Designing a minibinder for a Pseudomonas Cro/CI family regulator

A phenylalanine sits in a loop just past the end of a target strand, offering its ring to a binder. The target is a Cro/CI family transcriptional regulator from Pseudomonas, and the binder has 77 residues. Every structure and change in binding described here is computed rather than measured.

Target sequence: MISENCGVADSIRLPLDEFARGRQDAAAKDLGVRQAAISKALRVGRTIFVTRHADGSCSAFEERPFPSQRVGGAA

Starting binder: SNNYIIFERFRIKDGKIIRDKVTIDKKNKTARIKRFIEKDGRKSILEIVFHYDKIAEGMYPEKAKEMFSEFDDFFDQ

Predicted complex (target, then binder):
């Protein structure tokens, strides 16, 4: 049963690969980016978490060293 | 004394309103980039936190450009 107004836990956080599984075009739209950017991020194995907020907006978060470390990554 | 450096950038591209905010925390050696995007009534926030070994003292304009380039590699249109 889906509960309305129980949403004090007002956001769901998922890894990008789960968020975009089977829906890369929709995920790109949710995040305001091109689908190719989603596809590339998944291919190179970036660790990105997506949060869908109660107001319908989406946030993406990544944390990494600067400059970027190259670990057998794609060209 | 101030341990924070803040940059903001605003642009409109392809019907998107894009506002970027970079916060450099010299003490913790982080640069947080937040990009707020609005298009067609949809809002999103893209955020990256970079950890670096040196304080970006005196170099932050050039360093911010470099960090935007790495950020844009994920979300570049």
């Amino acid at each position: 049963m889906i509960s309305e107004n129980c949403g004090v836990a007002d956001s769901i956080r998922l890894p990008l690969d789960e968020f975009a599984r089977g829906r890369q075009d929709a995920a790109a739209k949710d995040l305001g980016v091109r689908q190719a950017a989603i596809s590339k991020a998944l291919r190179v194995g970036r660790t990105i978490f997506v949060t869908r907020h109660a107001d319908g907006s989406c946030s993406a978060f990544e944390e990494r060293p600067f400059p970027s470390q190259r670990v057998g990554g794609a060209a | 004394s101030n341990n924070y450096i803040i940059f903001e950038r605003f642009r409109i591209k392809d019907g998107k309103i894009i506002r970027d905010k970079v916060t450099i925390d010299k003490k913790n050696k982080t640069a947080r980039i937040k990009r707020f995007i609005e298009k067609d009534g949809r809002k999103s926030i893209l955020e990256i936190v970079f950890h670096y070994d040196k304080i970006a003292e005196g170099m932050y304009p050039e360093k911010a450009k470099e960090m935007f380039s790495e950020f844009d590699d994920f979300f570049d249109q």

The binder's fourth strand pairs with the target backbone from Cys58 to that phenylalanine, Phe66, and its helix also lies against the ring. Each candidate makes substitutions in the parent, the best binder so far.

The first candidate is His51Phe/Phe74Tyr. On the pairing strand, His51 hydrogen-bonds to target Glu63, while Phe74, in the helix, rests against target Ala41, Arg46 and Ile48. This sequence is predicted to bind more loosely. Tyr74 hydrogen-bonds to target Arg46 and Arg64, but Phe51 cannot keep the bond to Glu63. Either substitution could be responsible.

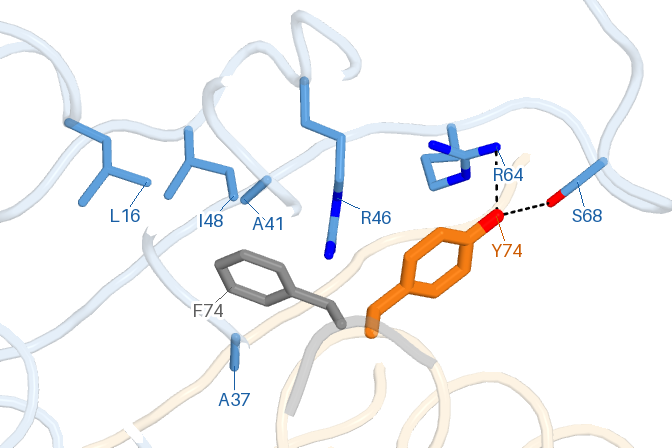
Phe74Tyr near target Arg46 and Arg64, with the old side chain gray, the new one orange and target residues blue. Each close-up shows one of several predicted models, with close polar atoms joined by dashes; only those that persist from model to model count as bonds in the text.

Lys43Asn/Glu47Gln alters the pairing strand, where Lys43 grazes target Asp30, Ser57 and Cys58, and Glu47 pairs with target Ala60 and Glu62 and lies against Phe61. Predicted binding is stronger, and this becomes the parent. Gln47 keeps the same contacts and Asn43 remains peripheral, so the contacts do not explain the gain.

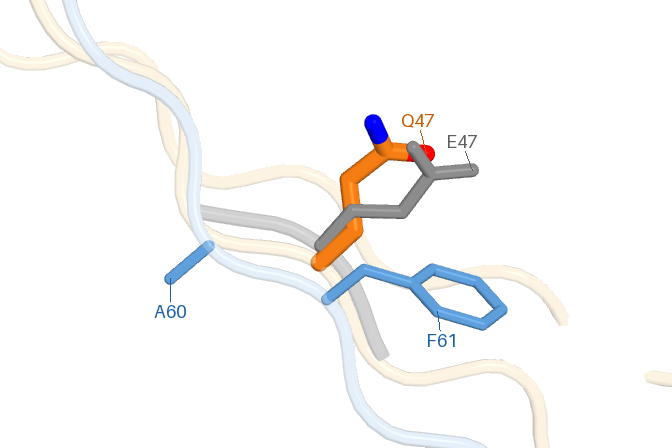
Glu47Gln beside target Ala60 and Phe61.

Ile48Thr/Phe74Thr replaces a strand isoleucine that skims target Arg46, Glu62 and Arg64, and the helix ring now resting on both arginines. In this variant, modelled binding is stronger, and both threonines are carried forward. Thr48 hydrogen-bonds to target Glu62, Thr74 bonds to all three charged residues, and binder Asp73 gains salt bridges to target Lys40 and Arg46. Small hydroxyl groups probably suit this charged patch better than bulky hydrocarbons, though the credit cannot be divided.

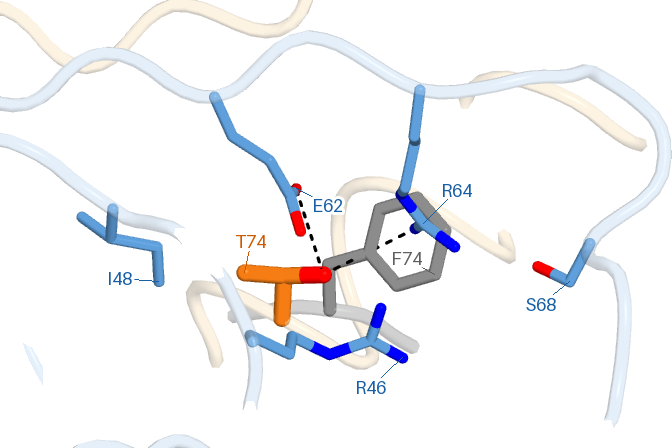
Phe74Thr among target Arg46, Glu62 and Arg64.

Asn43Tyr/Gln77Asn changes two glancing contacts, Asn43 by target Ser57 and Cys58, and the terminal Gln77 by target Gly32 to Arg34. The predicted verdict is strongly detrimental. Tyr43 settles against target Ser57, Asn77 has no lasting contact, and binder Val49 and Glu66 lose packing against target Glu63 and Phe66. These distant losses suggest a shifted fit.

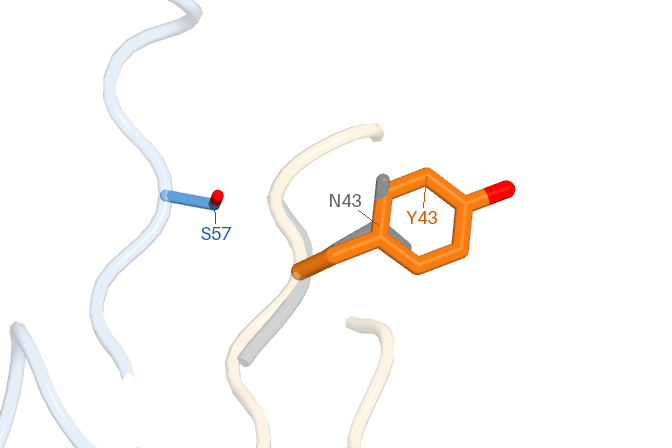
Asn43Tyr beside target Ser57.

In Lys16Tyr/Phe50Asp, the original lysine, on the second strand, hydrogen-bonds to the backbone of target Gly32, and the phenylalanine, on the pairing strand, lies against target Arg64 and Phe66. The sequence is predicted to bind far more loosely. No reliable bound arrangement emerges, so new contacts cannot be read. Putting a charge where a ring was packed is a plausible cause, but the lysine may matter too.

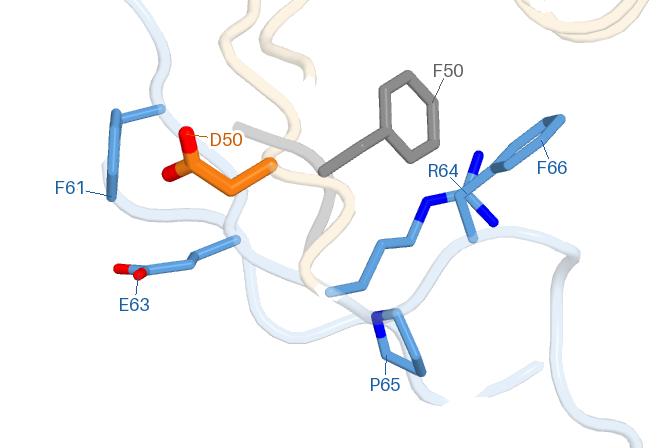
Phe50Asp, laid onto the parent's pose, near target Arg64 and Phe66.

Leu46Val/Glu66Lys/Phe75Asn spans strand and helix. Leu46 touches target Leu31, Glu66 touches target Phe66, and Phe75 covers target Val33, Ile48 and Ala60. Against the parent, computed binding is weaker. Lys66 still meets the ring, but Val46 hardly reaches its neighbors and Asn75 hydrogen-bonds to target Arg46 instead. The likely cost is poorer coverage of a hydrophobic patch.

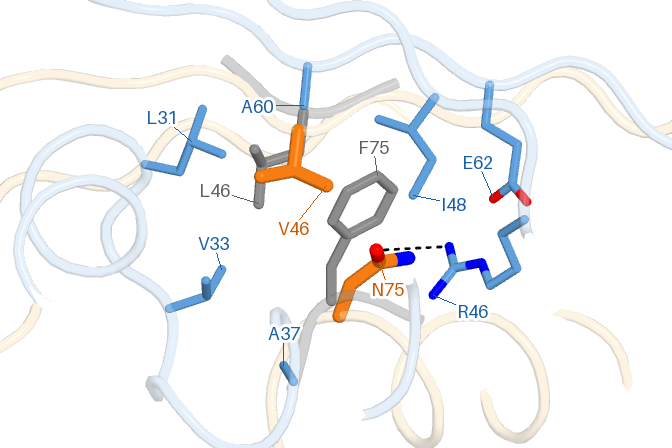
Phe75Asn and Leu46Val near target Leu31, Val33, Arg46 and Ala60.

Ile37His/Thr74Arg alters a third-strand contact with target Gly32 and the threonine bonded to target Arg46, Glu62 and Arg64. Here binding is expected to be much weaker than in the parent. His37 keeps its contact. Arg74 forms a salt bridge to Glu62 but approaches both target arginines, and binder Lys16 and Thr48 lose their hydrogen bonds. Repulsion and crowding may outweigh the new bridge.

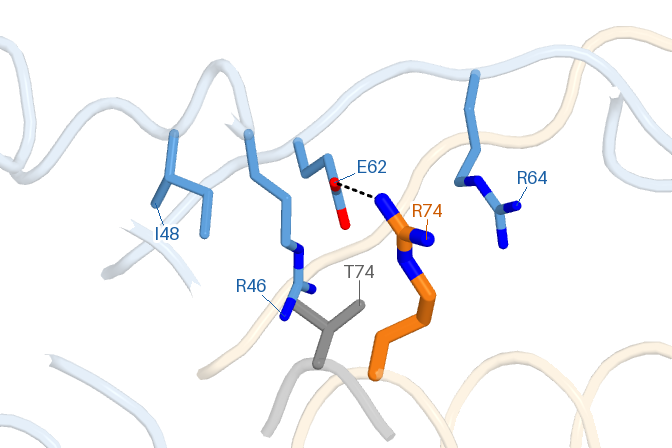
Thr74Arg among target Arg46, Glu62 and Arg64.

Phe50Trp/Phe71His changes the ring lying on target Arg64 and Phe66, along with a helix residue that only brushes Arg64. The computed verdict is strongly detrimental. Trp50 also reaches target Pro65, but binder Thr48, Val49 and Lys63 each lose an interaction. The larger ring may displace its neighbors, or His71 may support the binder's fold less well.

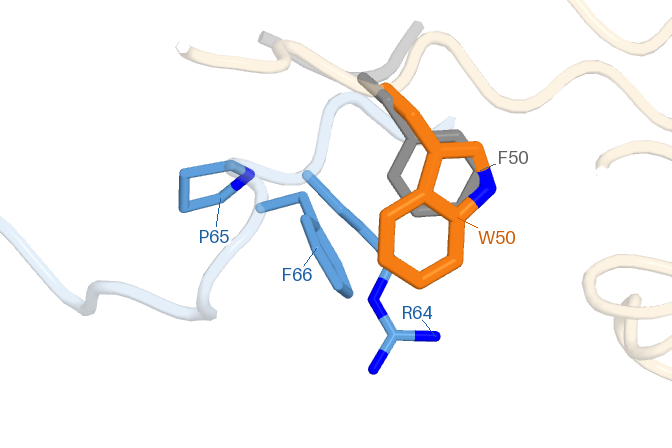
Phe50Trp against target Arg64, Pro65 and Phe66.

Lys13Asp/Val22Leu/Gln47Glu combines first- and second-strand positions lacking steady target contact with Gln47, whose backbone pairs with target Ala60 and Glu62. This sequence is predicted to bind more tightly and becomes the parent. Glu47 adds packing against target Phe61. Since the reverse substitution also appeared in an improved candidate, the gain may instead come from overall charge or the binder's internal packing.

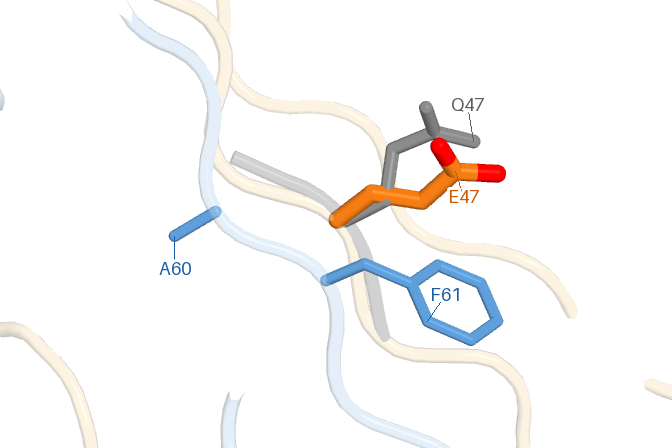
Gln47Glu beside target Ala60 and Phe61.

Met67Phe/Gln77Asn replaces a helix methionine on target Phe66 and the terminal glutamine, now grazing target Arg34, Ala36 and Ala37. Predicted binding is about equivalent, so the parent stays. Phe67 keeps the ring contact and Asn77 meets both alanines, while binder Lys63 and Glu70 lose contacts with target Phe66 and Ser68, respectively. Gains and losses may cancel.

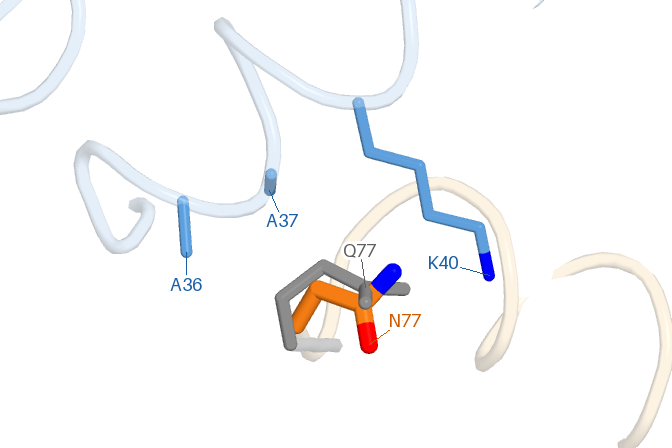
Gln77Asn near target Ala36, Ala37 and Lys40.

Next comes Ile45Val/Glu70Tyr/Gln77Asp. Ile45 pairs with target Cys58 and Ala60, the helix residue Glu70 forms a salt bridge to target Arg64 and touches Phe66 and Ser68, and Gln77 is again peripheral. Modelled binding is about as strong as in the parent, which is retained. Val45 preserves the pairing and Asp77 touches target Ala36. Tyr70 spreads over target Arg64, Phe66, Pro67 and Arg70, perhaps compensating for the lost bridge.

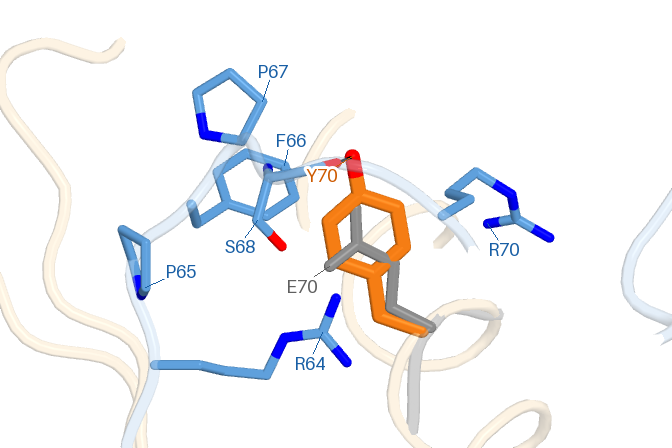
Glu70Tyr along target Arg64, Phe66, Pro67, Ser68 and Arg70.

Asn43Lys/Tyr52Phe changes opposite ends of the pairing strand, where Asn43 skims target Ser57 and Cys58 and Tyr52 meets target Phe66. The predicted effect is inconsequential, and neither substitution is kept. Both new residues make the same contacts as before, suggesting that the tyrosine's hydroxyl is dispensable.

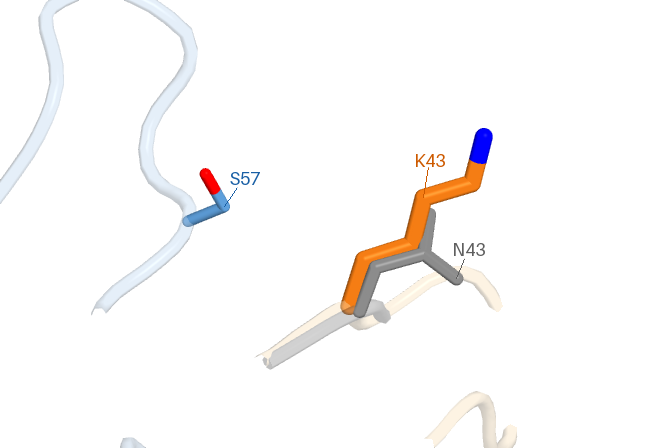
Asn43Lys beside target Ser57.

His51Arg/Glu70Trp replaces the hydrogen-bond partner of target Glu63 and the salt-bridge partner of target Arg64. The sequence is predicted to bind more loosely. Arg51 gains a salt bridge to Glu63, but Trp70 lies along the target without the glutamate's polar bonds, and binder Arg42 and Asp73 lose bridges to target Asp30 and Arg46. Those losses probably outweigh the gain.

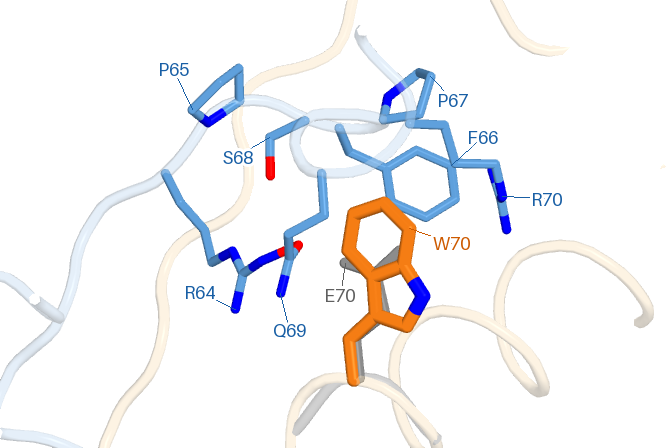
Glu70Trp near target Arg64, Phe66, Ser68 and Arg70.

Asp14Glu/Leu46Phe alters a loop residue with no lasting target contact and the leucine on target Leu31 and Val33. Against the parent, computed binding is far weaker. Glu14 gains a salt bridge to target Arg34, and Phe46 adds target Ala60, so the contacts alone do not explain the drop. The ring may fit poorly in a space suited to leucine.

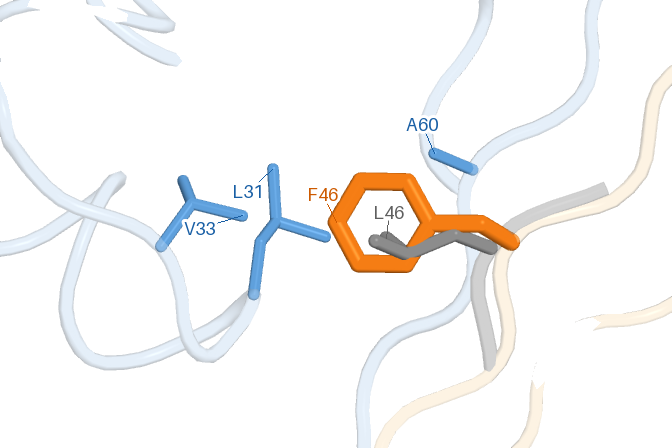
Leu46Phe among target Leu31, Val33 and Ala60.

Ile45Phe/His51Met changes residues paired with target Cys58 and Ala60, and with target Arg64 and Phe66, respectively; the histidine also bonds to target Glu63. Predicted binding is about as strong as in the parent, which stays. Phe45 adds packing on target Ser59, and Met51 lies against Glu63 and Arg64 without the side-chain hydrogen bond. Backbone pairing survives, which may explain the tolerance.

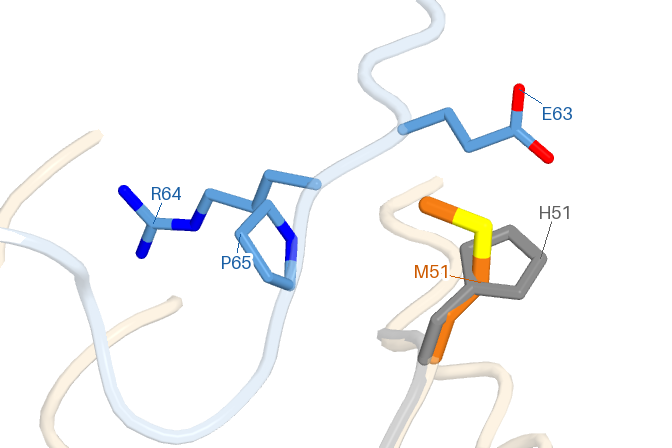
His51Met beside target Glu63, Arg64 and Pro65.

In Leu46Tyr/His51Met/Lys63Met, the leucine touches target Leu31 and Val33, the histidine bonds to target Glu63, and the helix lysine rests on target Phe66. The predicted verdict is strongly detrimental. Met63 keeps its contact, and Met51 behaves as in the previous candidate. Tyr46 leaves the leucine's partners for target Ala60 and hydrogen-bonds to target Glu62, which loses its bond to binder Thr48. The tyrosine is therefore the likeliest cause.

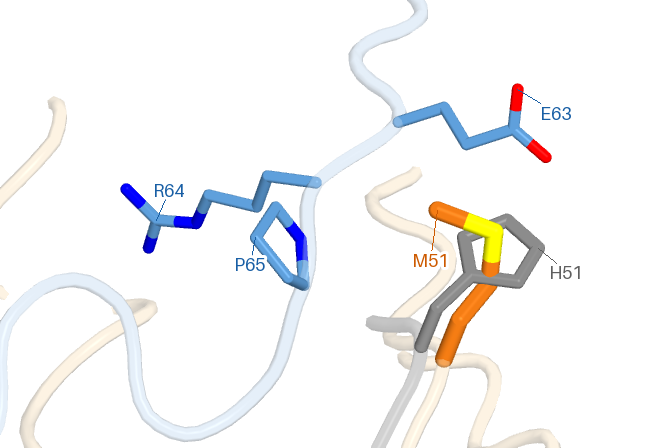
His51Met near target Glu63, Arg64 and Pro65.

The best design overall is the Lys13Asp/Val22Leu/Gln47Glu candidate. It differs from the start by Lys13Asp/Val22Leu/Lys43Asn/Ile48Thr/Phe74Thr and is predicted to bind far better, with a confidently modelled interface.

Final binder: SNNYIIFERFRIDDGKIIRDKLTIDKKNKTARIKRFIEKDGRNSILETVFHYDKIAEGMYPEKAKEMFSEFDDTFDQ

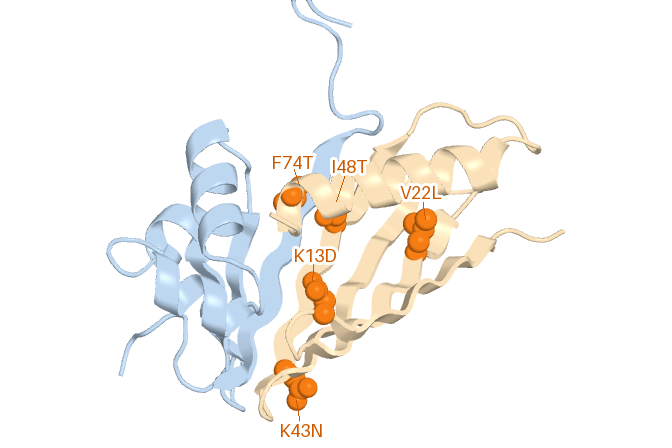
The final complex, with the target pale blue, the binder pale orange and side chains that differ from the start as orange spheres.

For this target, the predictions favor a binder strand that pairs through positions 45, 47, 49 and 51, with some freedom of side chain at 45, 47 and 51. They favor leucine at 46 against target Leu31 and Val33, with hydrophobic Phe75 nearby, and a cradle for target Phe66 built from binder Phe50, an aromatic ring at 52 and a hydrophobic residue at 67. At the patch formed by target Lys40, Arg46, Glu62 and Arg64, they favor small hydroxyl side chains at 48 and 74, supported by Asp73 and Glu70, although tyrosine appears tolerable at 70.

Because the substitutions come in groups, what to avoid is an inference: a smaller or aromatic residue at 46, a charge or larger ring at 50, a bulky or positive residue at 74, and a polar one at 75.